Editing a minibinder against the repressor CsoR

The target is CsoR, repressor of the copZA operon, from the Terrabacteria group.

Target sequence: MRYSFEDGRLYLHRTREEKDDLQRRLRRIEGQARGLQQMIEDDRHCLDDVQQLNALTAAAREVALLVIASHLETCVEFAVEAQDGQVAVQEMVSCLRAAMRQTG

Starting 76-residue minibinder: MEEVEKREKFLETLKKEFNEAVEELLEKLKKEMEGGDDGERLDREIAILFRLKDRVMRKIEEYQDKNEEKAEEKKQ

Here is the predicted structure of the unmutated complex.
């Protein structure tokens, strides 16, 4: 089952492949953070540090959007299987609001 | 009449209701950023909204395609 519905909330159950992709992206972000720690220790130029922070932020934002997109697709699956469009639309709108608040 | 027609009508209603909700979010986004001086931020938020809307619409359309395939198989 790709999802469960508990206490009015939809929980996505990812495939191993989907989990592995997200984990690879997160490990890359972890490496970027470690690299930045070293750059600060080495007193690298301010613009180099800012460039790395921007790259880290962009990578994290992309993971967030992938998580949200998967949840939105699961909301459609729920709507079709449960024949409940109103709950699904409310869930999707909440996810869209969260996505738009992920700035900076 | 049947399950295929009812499912198609449900999917069209879902698509319509979702699109209306997206339009409301877009209008609220424009109003909340009104008076701000960073049009690039507004453009990025609009792009994100439409990227996510397209994912939902494609998923609904996948169900519509599957439903149409079932209708054609029954007629053959």
């Amino acid at each position: 089952m790709r999802y469960s519905f508990e206490d009015g909330r939809l929980y996505l159950h990812r495939t191993r492949e989907e989990k592995d992709d997200l984990q690879r992206r997160l490990r890359r972000i972890e490496g970027q953070a470690r690299g930045l720690q070293q750059m600060i220790e080495d007193d690298r130029h301010c613009l180099d540090d800012v460039q790395q922070l921007n790259a880290l932020t962009a990578a994290a934002r992309e993971v967030a959007l992938l998580v949200i997109a998967s949840h939105l697709e699961t909301c459609v699956e729920f709507a079709v299987e449960a024949q409940d469009g109103q709950v699904a639309v409310q869930e999707m709108v909440s996810c869209l609001r969260a996505a738009m608040r992920q700035t900076g | 009449m049947e399950e295929v027609e009812k499912r198609e009508k449900f999917l069209e209603t879902l698509k319509k209701e979702f699109n209306e909700a997206v339009e409301e979010l877009l209008e609220k986004l424009k109003k909340e950023m009104e008076g701000g001086d960073d049009g690039e931020r507004l453009d990025r938020e609009i792009a994100i909204l439409f990227r996510l809307k397209d994912r939902v619409m494609r998923k609904i359309e996948e169900y519509q395609d599957k439903n149409e395939e079932k209708a054609e198989e029954k007629k053959q």

All structures and outcomes here are computational predictions, not laboratory measurements.

The first trial makes binder edits F10P and L52E. F10, in helix 1, rests on target A79, V80, Q83 and G85; L52, in helix 2, meets target I68, A69, L72 and L96. The variant should bind far less tightly than the starting design. No reliable complex emerges. Proline probably disrupts the helix, while glutamate would bury charge among hydrophobic residues.

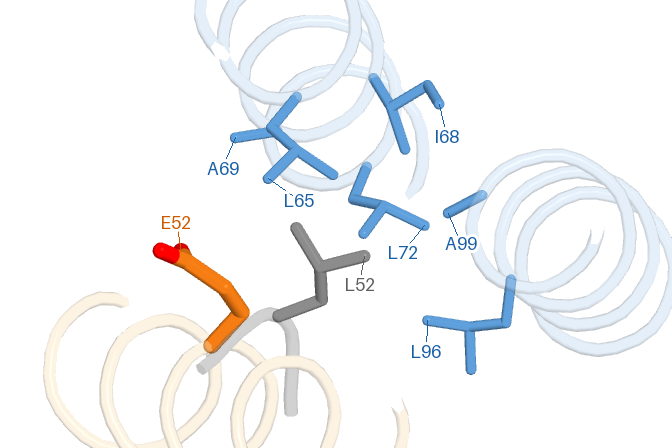
L52E overlaid on the earlier pose near target I68, L72 and L96, with the old side chain gray, the new orange and target residues blue. Dashes in these pictures mark polar contacts in a single prediction; the text counts only contacts that most of the models share.

Next, L52F revisits that position, and V56F replaces a helix 2 valine touching target L72 and M92. The predicted binding outlook is strongly negative. The rings add target L65, A99 and V76, but binder L14 and R51 lose contacts, so the combined bulk may displace the helices.

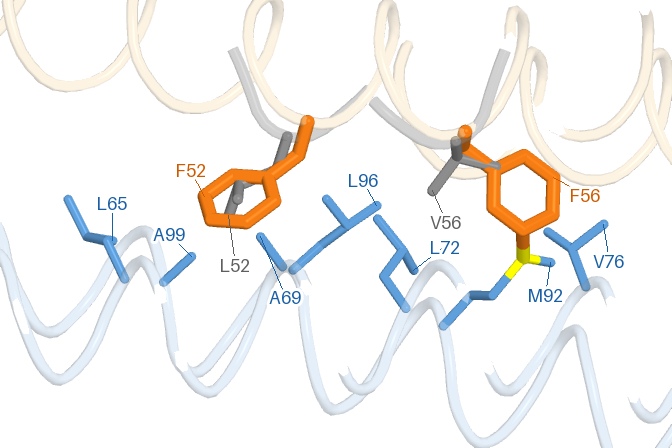
L52F and V56F beside target L72, V76, M92 and L96.

L11I and L25F both sit in helix 1, where L11 grazes target V80 and L25 lies against target V93, L96, R97 and M100. With these edits, predicted binding appears greatly diminished. I11 still grazes V80, but F25 loses V93 and L96, suggesting a rigid ring fits poorly here.

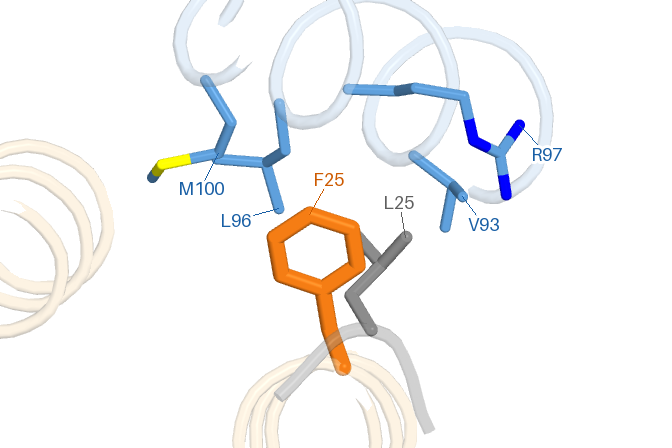
L25F with target V93, L96, R97 and M100.

L25Y tries another ring there, alongside K59R in helix 2, where lysine touches target E73 and V76 and forms a salt bridge with E77. This binder is modelled to engage much less tightly. R59 keeps the bridge, whereas Y25 retains only target M100, making the ring the likelier culprit.

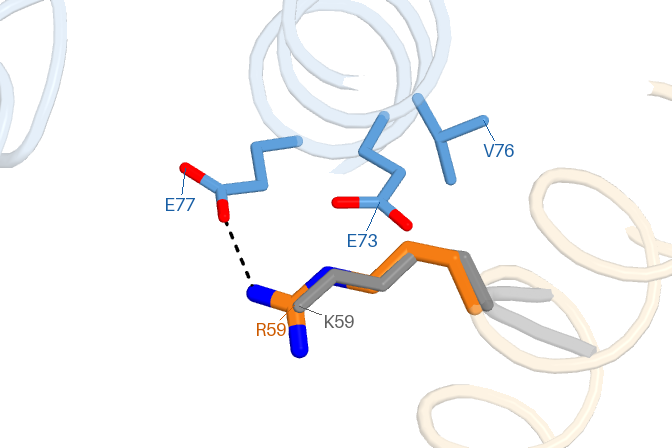
K59R with target E73, V76 and E77.

F10K replaces the ring near target A79 and V80, and L49Y replaces a helix 2 leucine against target L96 and M100. The variant is a weaker binder in the prediction. Y49 keeps both partners. K10 hydrogen-bonds to the backbone of target A79, V80 and A82, which may not repay the lost aromatic packing.

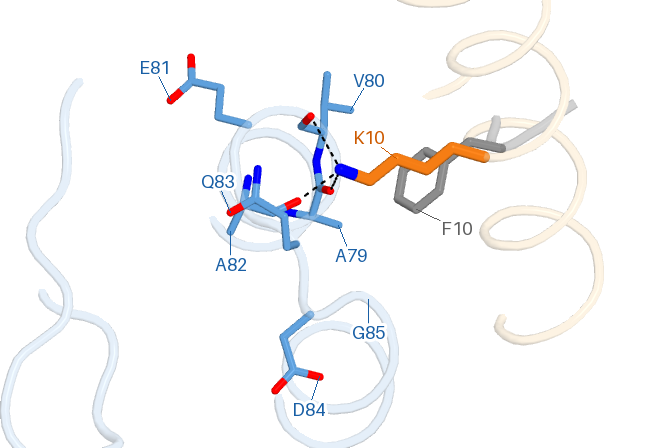
F10K beside target residues A79 through G85.

L52V and V56G shrink the side chains around target L72, while K59F replaces the lysine paired with target E77. The computed result is a large loss. The binder finds no dependable placement, plausibly because packing and a salt bridge go together, and glycine destabilizes helices.

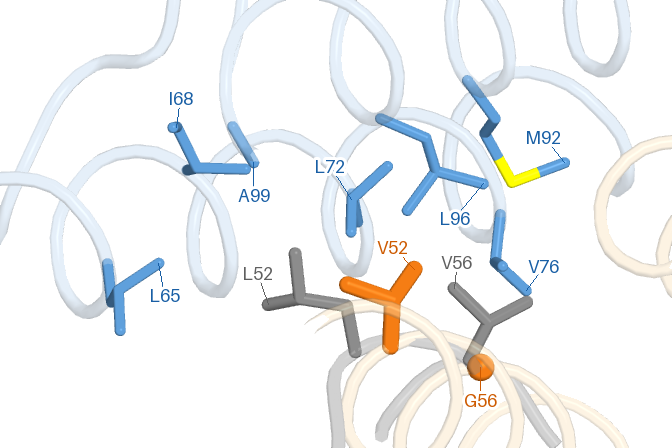
L52V and V56G overlaid on the earlier pose near target L72, M92 and L96.

I48V and R55V change helix 2, where I48 touches target L65, and R55 touches target A69 and forms a salt bridge with E73. The variant should bind more tightly, and both edits enter the working design. V48 keeps L65, and V55 sits against A69 and E73. Compact side chains may seat the helix better, though the contacts don't explain the gain or which edit supplies it.

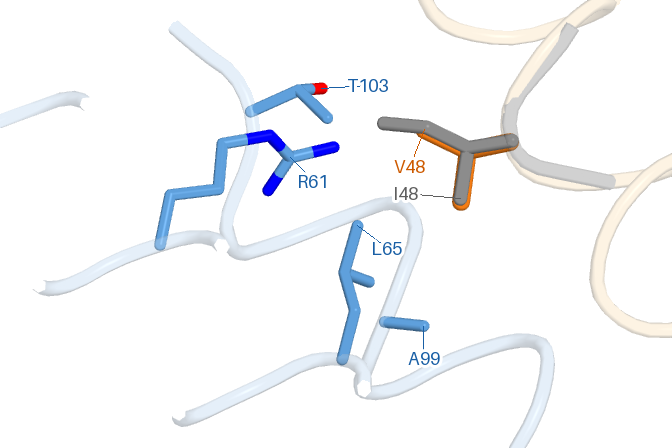
I48V with target R61, L65, A99 and T103.

V22N, R44E and V55M follow. V22 in helix 1 brushes target L96, R44 in helix 2 brushes target G104, and V55 meets target A69 and E73. The modelled outlook is strongly negative against the working design. N22 and M55 keep their partners, E44 has no stable contact, and binder R51 loses its salt bridge to target E62. Asparagine may also weaken the binder's hydrophobic packing.

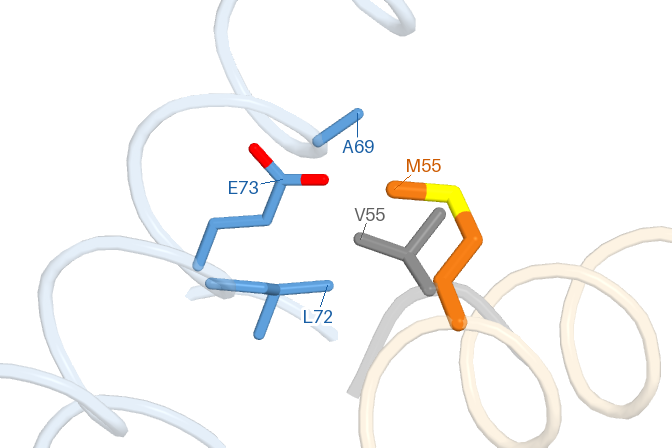
V55M with target A69, L72 and E73.

R7I and A21D alter helix 1 residues that only skim the target, R7 at V80 and A21 at V89 and V93. Predicted binding appears sharply diminished, and the complex cannot be placed with confidence. Aspartate facing valines is a plausible cause, since burying charge is costly even at a light contact.

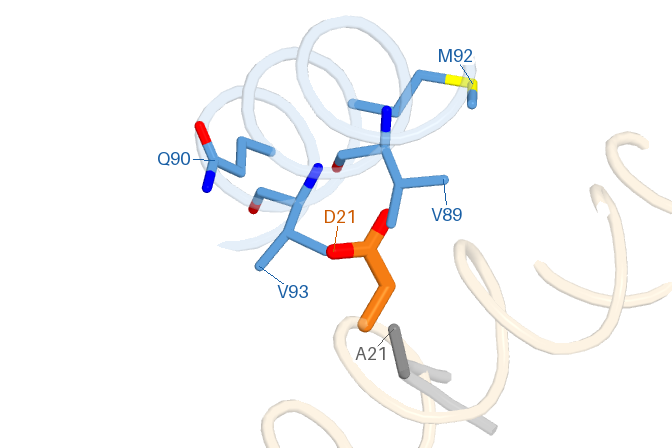
A21D overlaid on the earlier pose near target V89, M92 and V93.

V22M and R44N revisit the light contacts with target L96 and G104, and V56I enlarges the valine against target L72 and M92. This binder is expected to engage less tightly than the working design. M22 and I56 keep their partners while N44 lets go, a small change that leaves the loss largely unexplained.

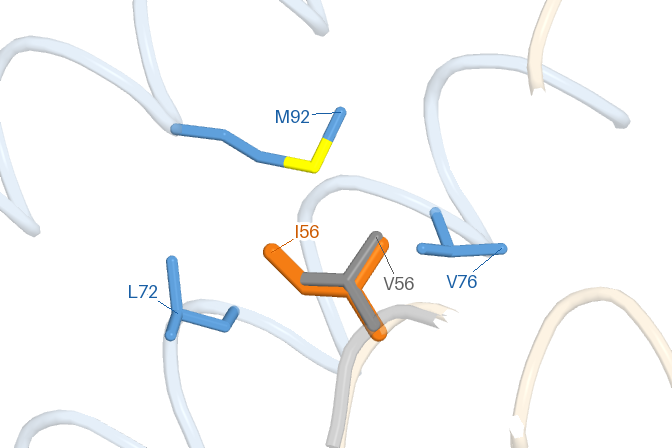
V56I with target L72, V76 and M92.

L14W replaces a helix 1 leucine against target A79 and G85, joined by R44G near target G104 and V56L near target L72 and M92. The variant is predicted to be a far weaker binder. No trustworthy arrangement results; tryptophan may crowd the site, and glycine may loosen helix 2.

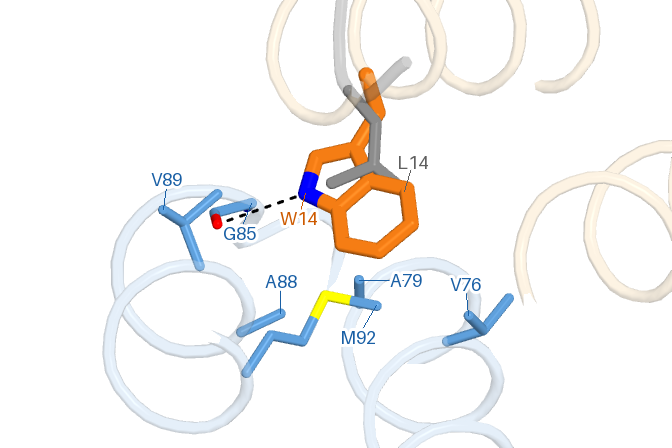
L14W near target V76, A79, G85 and M92.

K28F removes a helix 1 positive charge close to target R97, and L52W replaces the leucine among target I68, A69, L72 and L96. The computed result is a loss. F28 only grazes R97. W52 gains target L65 and A99 but loses A69, and binder E45, L49 and R51 shed contacts, suggesting a shifted helix.

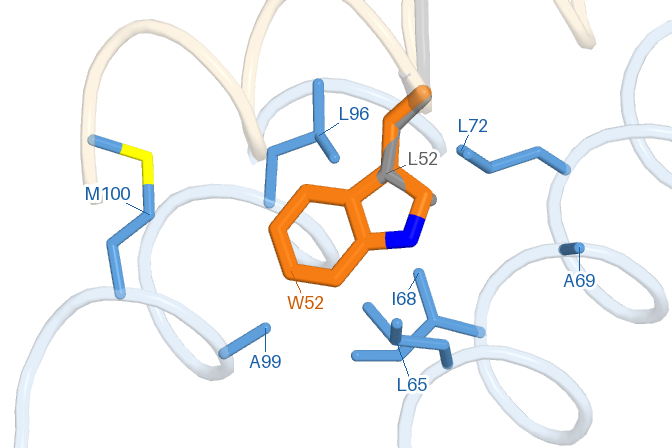
L52W among target L65, I68, L72, L96 and A99.

L25I, K28E and E45Q come next. L25 now touches target L96, R97 and M100, K28 sits near the like-charged R97, and E45 in helix 2 touches target M100 and hydrogen-bonds to T103. The variant should bind more tightly, and all three edits join the working design. I25 keeps L96 and R97, E28 forms a salt bridge with R97, and Q45 and binder R44 hydrogen-bond to the backbone of target M100 and G104, respectively. Turning repulsion into attraction is an appealing explanation, but no edit is tested alone.

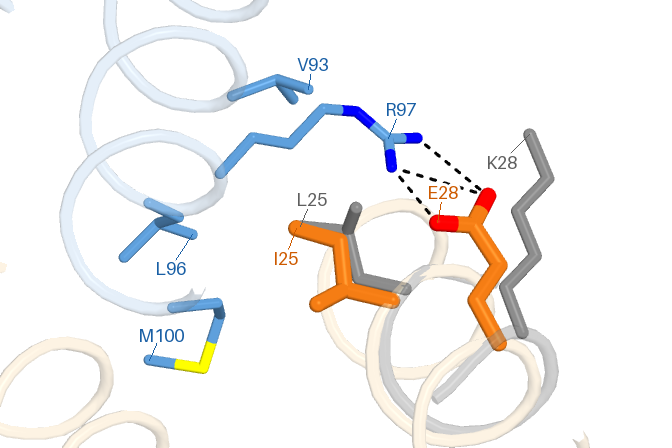
L25I and K28E with target V93, L96, R97 and M100.

F10Y, L52M and V56L alter the ring at target A79 and V80 and the pair around target L72. The predicted outlook is strongly negative. Y10 hydrogen-bonds to target A79's backbone but loses V80 and G85, M52 loses target I68, and L56 keeps its partners. Binder F18 moves off target L96, hinting that these modest edits disturb the fit.

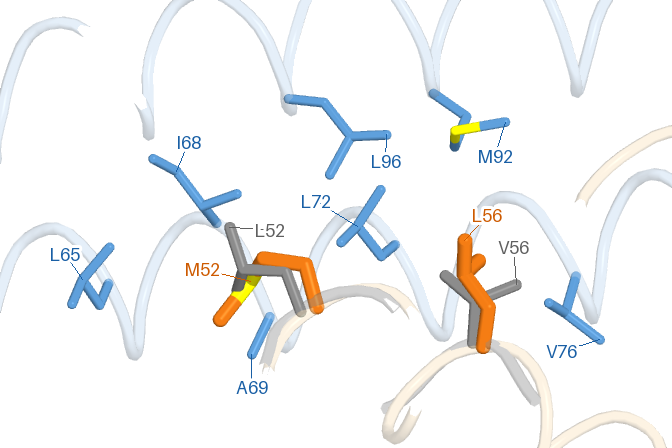
L52M and V56L near target I68, L72, M92 and L96.

R41K and R51M change helix 2 arginines: R41 hydrogen-bonds to target T103's backbone, and R51 touches target L65 and forms a salt bridge with E62. Modelled binding appears about the same, and the working design stands. K41 rests against target G104, and M51 just brushes L65. Both polar links look dispensable, perhaps because water competes for them.

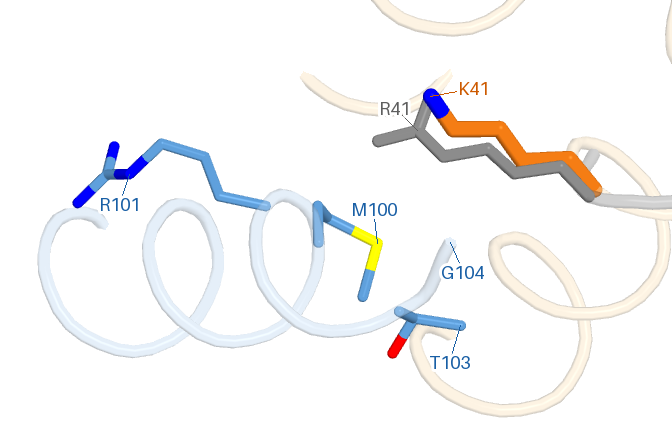
R41K with target M100, R101, T103 and G104.

L11A, L14Y and L29R replace helix 1 leucines that meet target V80 (lightly), A79 and G85, and M100, respectively. This binder is expected to engage far less tightly. A11 loses contact, R29 keeps M100, and Y14 adds target V76, A88, V89 and M92. Binder R44, Q45 and V48 lose contacts, so the ring or the missing leucines may reposition the binder.

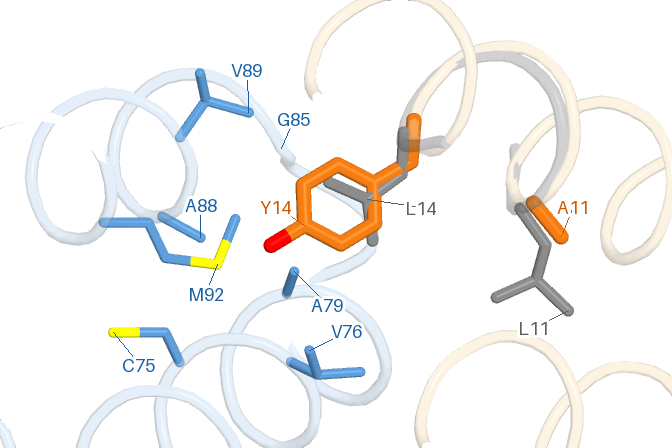
L14Y and L11A near target V76, A79, V89 and M92.

The best design carries L25I, K28E, E45Q, I48V and R55V, and is predicted to bind far better than the start, with a confidently modelled interface.

Final sequence: MEEVEKREKFLETLKKEFNEAVEEILEELKKEMEGGDDGERLDRQIAVLFRLKDVVMRKIEEYQDKNEEKAEEKKQ

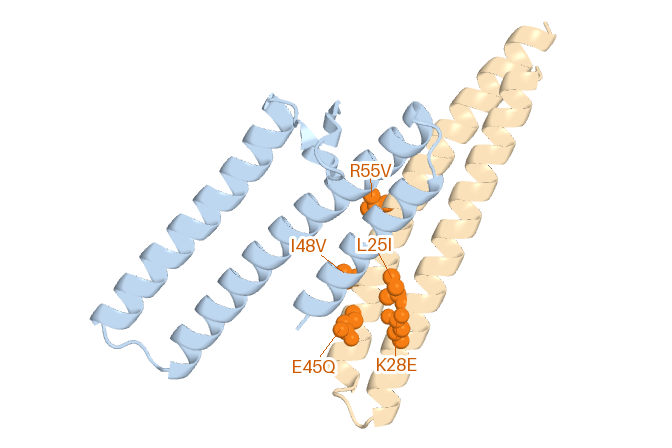
The final complex, target pale blue and binder pale orange, with changed side chains as orange spheres.

The predictions favor a closely fitted hydrophobic face, though edits always come in groups, so individual preferences are inferences. Binder L49, L52 and V56 cover target I68, A69, L72, M92, L96 and M100, with compact valines at 48 and 55 alongside. Binder F10, L14, F18, I60 and Y63 extend the face toward target V76, A79 and V80, and position 25 suits an aliphatic side chain against target L96.

Around that face, the predictions favor glutamate at binder 28 opposite target R97, lysine at 59 opposite target E77, and R44 and Q45 reaching the target's C-terminal backbone. They disfavor rings at binder 14, 25, 52 and 56, charge facing hydrophobic patches, and proline or glycine within the helices. Every variant altering L52 or V56 fares worse, even those that add contacts.